Designing a minibinder against a spermine/spermidine acetyltransferase

The starting design is a helical minibinder of 94 residues that rests its third helix against a spermine/spermidine acetyltransferase from Acholeplasmataceae, with its first and fourth helices adding support.

Target sequence: MEYIEIDKKHPPLEVLNLTLKDNQKAYLDPLPVMLKEYENKDQWKAFSIHLDDECHTTIGFAISGRHGNHNTWIEDLMIDKNYQGKGYGTEAIKHLITFLVDTYHIKHVYLSCCSTNTYAFNIYSKLGFKKTNRVNEYNEDILVYTVK

Starting design: SLKGLSPEEQDKVLAAVAVAKIDRVLKAKEEDKPELRKEVLKYVKENIKYMGNNFARPAIQLLKILGMSEEIEEVKGELKKRFKELAEEAEKNQ

Predicted complex (target, then binder):
Amino acid sequence: MEYIEIDKKHPPLEVLNLTLKDNQKAYLDPLPVMLKEYENKDQWKAFSIHLDDECHTTIGFAISGRHGNHNTWIEDLMIDKNYQGKGYGTEAIKHLITFLVDTYHIKHVYLSCCSTNTYAFNIYSKLGFKKTNRVNEYNEDILVYTVK
Amino acid sequence: SLKGLSPEEQDKVLAAVAVAKIDRVLKAKEEDKPELRKEVLKYVKENIKYMGNNFARPAIQLLKILGMSEEIEEVKGELKKRFKELAEEAEKNQ
Repeated sequence: MEYIEIDKKHPPLEVLNLTLKDNQKAYLDPLPVMLKEYENKDQWKAFSIHLDDECHTTIGFAISGRHGNHNTWIEDLMIDKNYQGKGYGTEAIKHLITFLVDTYHIKHVYLSCCSTNTYAFNIYSKLGFKKTNRVNEYNEDILVYTVK
Repeated sequence: SLKGLSPEEQDKVLAAVAVAKIDRVLKAKEEDKPELRKEVLKYVKENIKYMGNNFARPAIQLLKILGMSEEIEEVKGELKKRFKELAEEAEKNQ
């Protein structure tokens, strides 16, 4: 897969057209809301995610970055509903961990996951994310991955 | 009315309604936003008592999109109290 940094102020139409399953829409902020929130935050990068096919098909979106000097975050990761269940989310998380470590040299990668989002939690758990027993402002679990 | 639904079902229904309202609010013209702010604030405030792990995020996102920063902080305070009460009830009922 290819990961392209996008302009948060002028997102590509293909990114704006990404769609979640109906039962997933409450778990993530809408893309325009996320992009607006992060548009002036230079420590946060937005990526479009593409297949290596002839069309470089846009299949996903991610926001990740640094909060302070000690913590990096995968703030948002979505794979379009038509491309889920194929391992692309797992591959994207691995790429984002590598990107964050290479960019910021911080070994702790955080994300949040709603306790009812068992699909996403199972992916994160299999990758080695652990509960921190803390929650965010929405009462979602905060998970951490520690790079060795 | 959410009568006849379990607390989990009530939370999910409210989350789905909030997601639908987000789509409307994102498409709204500026001239319509004052009335939408009133509608959204009323909806969120009246339904905090049903709020669980699904409704909190989309409820706050509605206020964010409409630029209601002071109201967001008030609602976050109410939400924190709500989740503290739910956690205490869960400990008692084990």

The target offers a partly helical stretch from Lys25 to Glu37 and loops around Thr116 and Tyr138, mixing acidic side chains with nonpolar surface. Every structure and binding outcome here comes from computation, with no experimental measurement behind it. Each design makes replacements in the incumbent, the best binder so far.

Design 1. Binder Val19 touches target Lys25 and Ala26, Lys76 pairs with target Glu137, and Phe83 rests against target Asn139. What happens with Val19→Pro, Lys76→His and Phe83→Tyr?

Result: The set is predicted to weaken binding greatly, leaving no reliable model of the complex. Proline may disrupt the first helix and histidine may forfeit the salt bridge, but the effects cannot be separated.

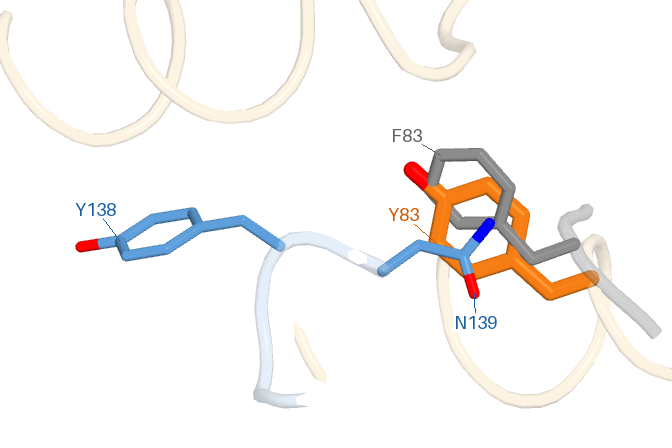
Phe83→Tyr is shown with the old side chain gray, the new one orange, and target Tyr138 and Asn139 blue. Only one of the repeated predictions is pictured each time, with dashes for its possible hydrogen bonds; the text counts only contacts that most of the models share.

Design 2. What does Val19→Asp do alone, where the first helix meets target Lys25 and Ala26?

Result: Predicted binding is far weaker, and the binder's placement becomes uncertain. Despite the nearby lysine, this spot probably needs nonpolar contact, and aspartate is both costly to bury and a poor helix former.

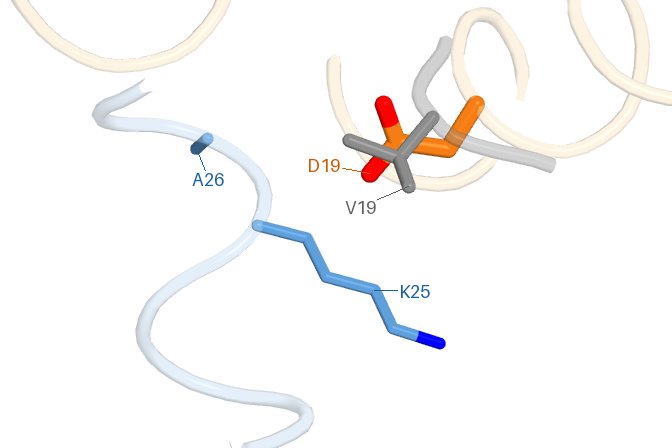
Val19→Asp appears beside target Lys25 and Ala26.

Design 3. On the third helix, Pro58 touches target Ala26, Ile60 touches target Tyr138, and Lys64 bonds to target Glu37 and Tyr138. How do Pro58→Ile, Ile60→Trp and Lys64→Phe fare?

Result: Together they are predicted to weaken binding sharply, and no dependable arrangement emerges. The bulkier side chains may crowd the interface, though none can be blamed individually.

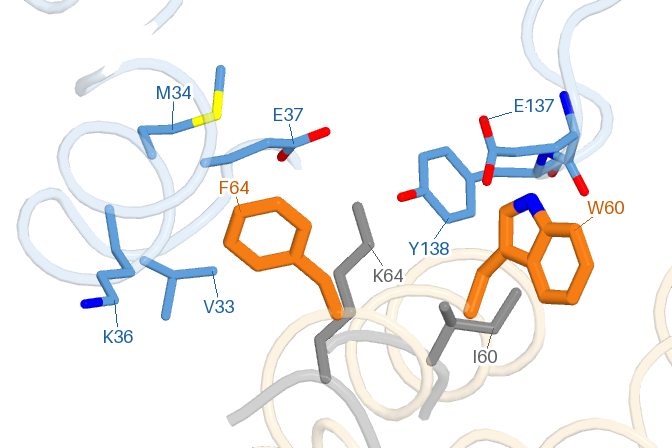
Lys64→Phe and Ile60→Trp are overlaid on the earlier pose, near target Glu37, Glu137 and Tyr138.

Design 4. Binder Ala56 touches target Tyr138, Gln61 hydrogen-bonds to target Asp29 and Tyr138, and Phe83 meets target Asn139. What follows from Ala56→Val, Gln61→Arg and Phe83→Met?

Result: This combination is predicted to strengthen binding and becomes the incumbent. Arg61 forms salt bridges with target Asp29 and Glu37 and touches Val33, while binder Val56 and Met83 lie against target Tyr138. Binder Lys64 gives up target Glu37, and binder Asn54 gains a hydrogen bond to target Tyr27. A positive charge between two acids is a plausible benefit, but the credit belongs to the set.

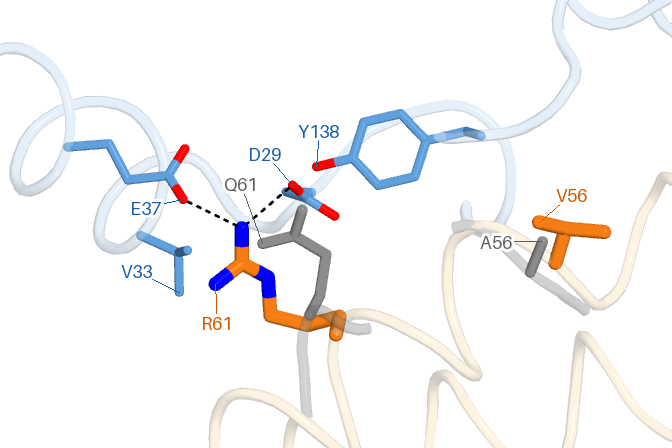
Gln61→Arg and Ala56→Val are drawn with target Asp29, Val33, Glu37 and Tyr138.

Design 5. Leu79, on the binder's fourth helix, has no consistent contact with the target. Does Leu79→Met matter?

Result: Modelled binding strengthens, and Met79 is carried forward. It has no lasting target contact either, although binder Lys76 now nestles against target Glu137. The effect may be indirect, and the contacts do not settle it.

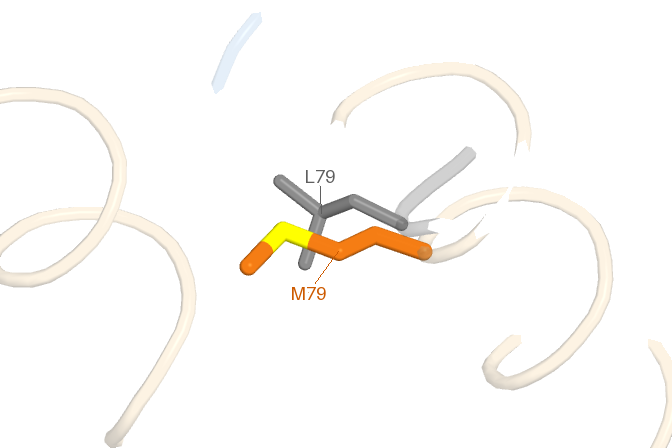
Leu79→Met is shown with the old binder overlaid on the new pose and no target residue close enough to draw.

Design 6. Binder Asn54, on the third helix, hydrogen-bonds to target Tyr27 and Thr116. What comes of Asn54→Trp?

Result: A large weakening of binding is predicted. Tryptophan touches both partners but hydrogen-bonds to neither, and binder Arg57 loses contact with target Leu28. A small polar side chain seems to fit here better than a broad ring.

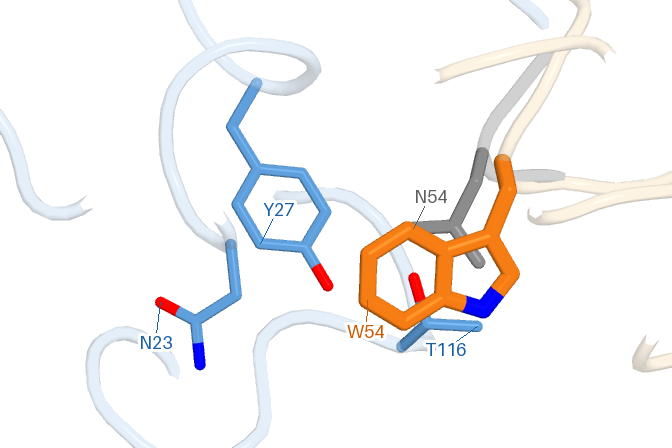
Asn54→Trp sits among target Asn23, Tyr27 and Thr116.

Design 7. Binder Arg57 bridges target Asp29 and Glu140, bonds to the Tyr27 backbone, and touches Tyr27, Leu28 and Tyr138. Binder Lys64 now bonds to target Glu137 and Tyr138, while binder Ile65 grazes target Val33. What about Arg57→Lys, Lys64→Ile and Ile65→Gly?

Result: Binding is expected to weaken greatly, with no trustworthy placement. Lost charge pairs and a helix loosened by glycine could both contribute.

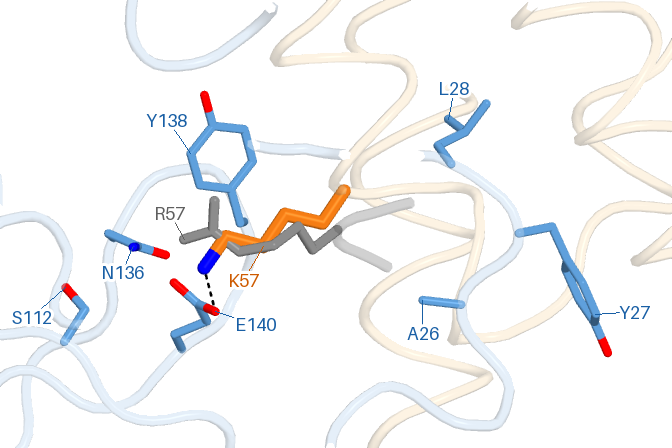
Arg57→Lys is pictured with target Tyr27, Leu28, Tyr138 and Glu140.

Design 8. Leu26, on the binder's first helix, covers target Pro30 and Val33. How does Leu26→Ser compare?

Result: It is predicted to weaken binding. Serine only brushes target Val33, and binder Lys76 loses its close packing with target Glu137. A short polar side chain probably leaves the nonpolar patch uncovered.

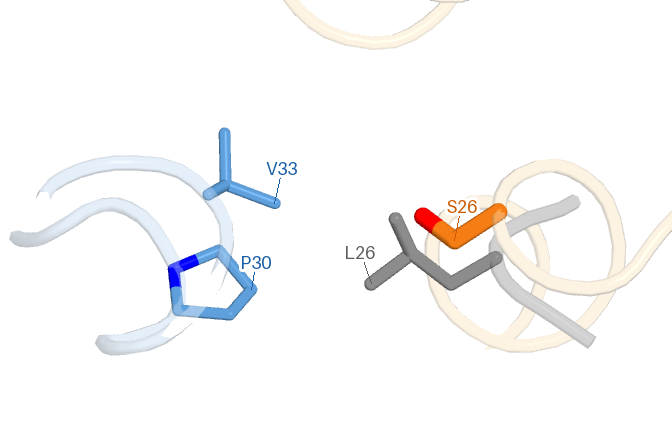
Leu26→Ser faces target Pro30 and Val33.

Design 9. Binder Arg57 links target Asp29, Glu140 and the Tyr27 backbone. What is the effect of Arg57→Ile?

Result: Computed binding weakens drastically, and the complex cannot be modelled reliably. Short and uncharged, isoleucine can supply neither the salt bridges nor the side-chain hydrogen bond, which likely explains the loss.

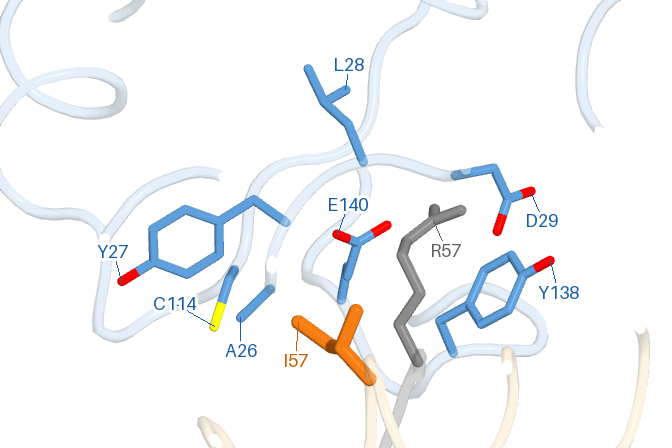
Arg57→Ile is shown with target Tyr27, Asp29, Tyr138 and Glu140.

Design 10. What does Arg57→Lys do by itself, at the same position between target Asp29 and Glu140?

Result: This too is predicted to weaken binding greatly. Lysine keeps the bonds to target Glu140 and the Tyr27 backbone but loses Asp29 and Leu28, and binder Asn54 no longer bonds to target Tyr27. Charge alone appears insufficient, since arginine's broad, forked tip can engage both acids at once.

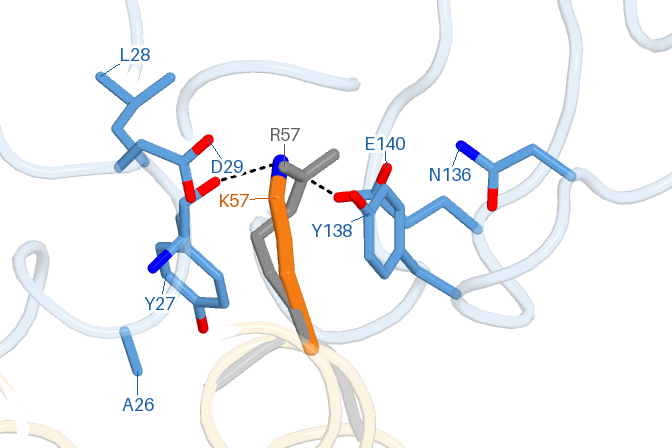
Arg57→Lys appears amid target Tyr27, Leu28, Asp29 and Glu140.

Design 11. Binder Asn53, on the third helix, hydrogen-bonds to target Ser115 and Asn139. Where does Asn53→Pro lead?

Result: Predicted binding strengthens, making this the incumbent. Both hydrogen bonds disappear, and proline leans on target Thr116. Its rigid ring may steady this part of the binder, while the lost bonds may have offered little advantage over bonds to water.

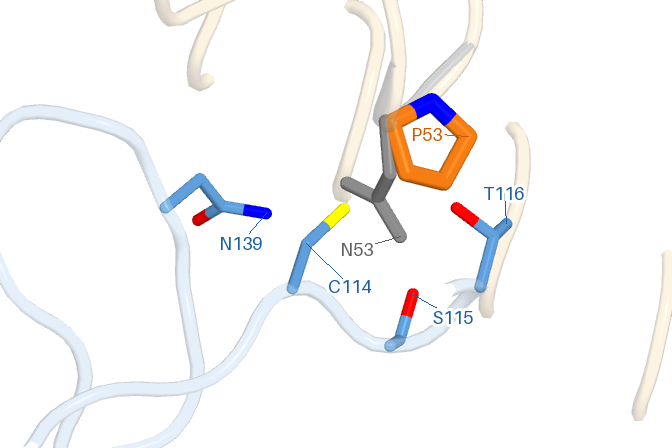
Asn53→Pro is drawn near target Ser115, Thr116 and Asn139.

Design 12. Binder Asn54 bonds to target Thr116, Arg57 to target Asp29 and Glu140, and Lys76 to target Glu137. How do Asn54→Arg, Arg57→His and Lys76→Ile perform?

Result: They are predicted to weaken binding severely, leaving the binder's position unresolved. Given the single replacements of Arg57, its loss could suffice, though the others may contribute.

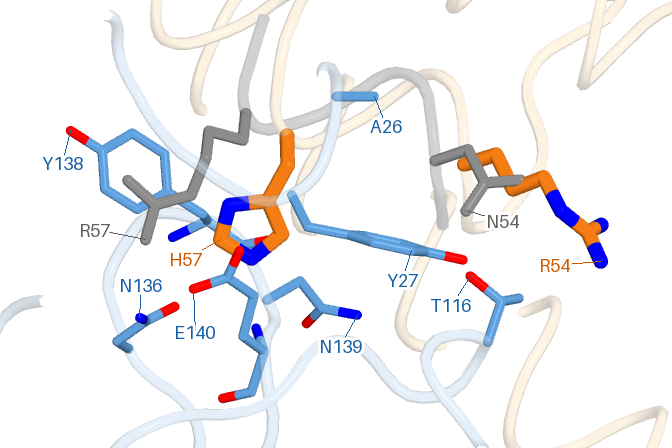
Arg57→His and Asn54→Arg are overlaid on the earlier pose, with target Tyr27, Thr116, Tyr138 and Glu140.

Design 13. Binder Arg61 pairs with target Asp29 and Glu37, touches Val33 and hydrogen-bonds to Tyr138. What does Arg61→Tyr bring?

Result: Modelled binding is much weaker. The ring lies against target Asp29, Pro30 and Val33 without arginine's polar bonds, and binder Lys64 switches from target Glu137 to Glu37. Packing apparently cannot replace charge pairing here.

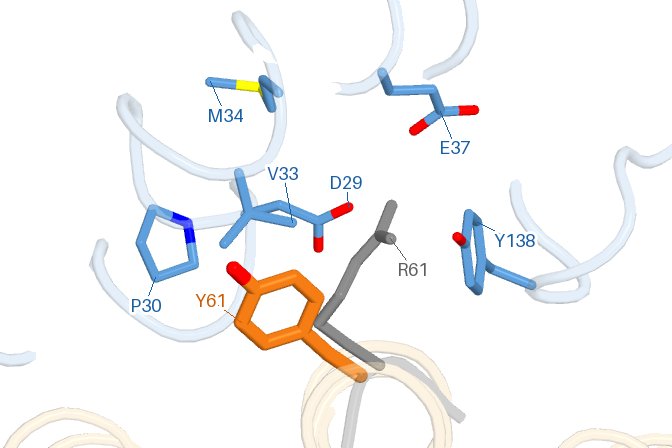
Arg61→Tyr is seen beside target Asp29, Pro30, Val33 and Glu37.

Design 14. From the binder's fourth helix, Lys76 forms a salt bridge with target Glu137. What changes with Lys76→Phe?

Result: The replacement is predicted to weaken binding. Phenylalanine finds no lasting partner, and binder Lys64 loses its hydrogen bond to target Tyr138. Binder Met83 gains contact with target Tyr138 and a backbone hydrogen bond with Asn139, seemingly too little to offset the lost bonds.

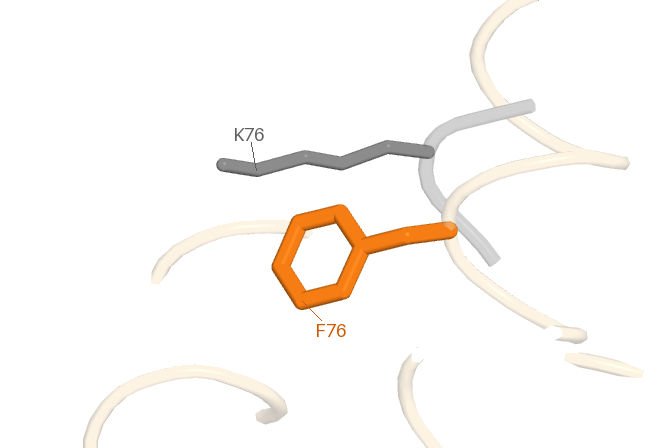
Lys76→Phe is shown with the old binder overlaid on the new pose and no target residue within drawing range.

Design 15. Binder Leu26 covers target Pro30 and Val33, while binder Arg57 and Arg61 together engage target Asp29, Glu37 and Glu140. What is the outcome of Leu26→Phe, Arg57→Gln and Arg61→Glu?

Result: Predicted binding weakens steeply, and no credible complex forms in the model. Removing two positive charges and facing the acids with glutamate is the likely cause. The role of Phe26 remains unknown.

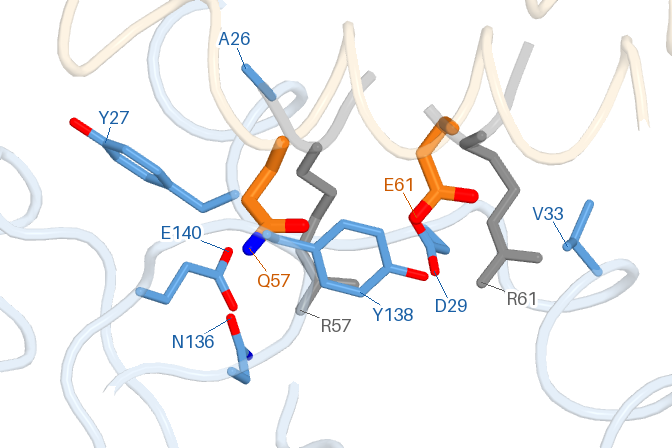
Arg61→Glu and Arg57→Gln are overlaid on the earlier pose, near target Asp29, Val33, Tyr138 and Glu140.

Design 16. Ile60, on the binder's third helix, rests against target Tyr138. How does Ile60→Leu fare?

Result: Predicted binding is essentially unchanged, so the incumbent keeps Ile60. Leucine meets the same ring, while binder Arg57 trades packing against target Tyr27 for Asp29. Either similarly sized nonpolar side chain seems adequate.

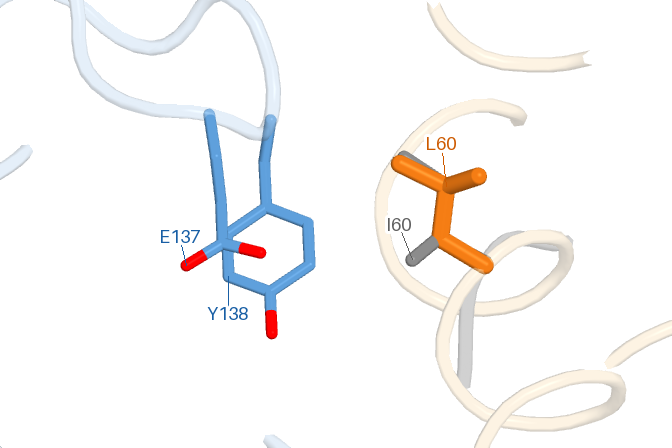
Ile60→Leu lies next to target Glu137 and Tyr138.

The best overall is design 11, carrying Asn53→Pro, Ala56→Val, Gln61→Arg, Leu79→Met and Phe83→Met. Its interface is modelled with confidence, and it is predicted to bind far more strongly than the starting design.

Final design: SLKGLSPEEQDKVLAAVAVAKIDRVLKAKEEDKPELRKEVLKYVKENIKYMGPNFVRPAIRLLKILGMSEEIEEVKGEMKKRMKELAEEAEKNQ

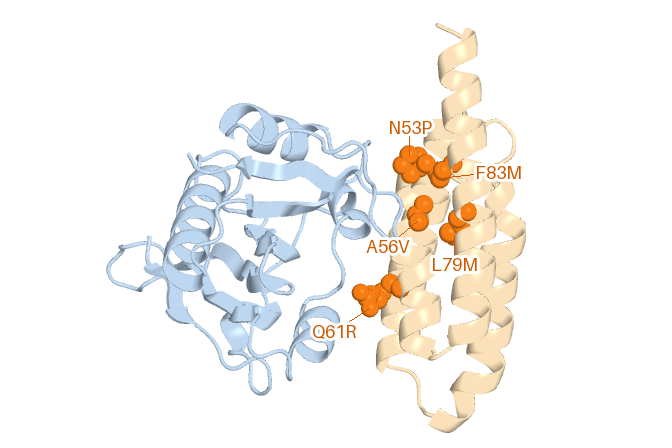
The final complex shows the target in pale blue and the binder in pale orange, with side chains that differ from the start as orange spheres.

The predictions favor a binder whose third helix presents two arginines, Arg57 between target Asp29 and Glu140, and Arg61 between target Asp29 and Glu37. Around them, they favor a small hydrogen-bonding residue at binder position 54 for target Thr116, and a positive charge at 76 for target Glu137. Nonpolar side chains complete the modelled interface: binder Val19 against target Lys25 and Ala26, Leu26 over target Pro30 and Val33, and isoleucine or leucine at 60 against target Tyr138. In the binder, Pro53 and Met79 each help the prediction, whereas Val56 and Met83 are supported only as part of a set. The predictions argue against replacing either arginine, even with lysine at 57, and against aspartate at 19, serine at 26, or a bulky aromatic ring at 54 or 76.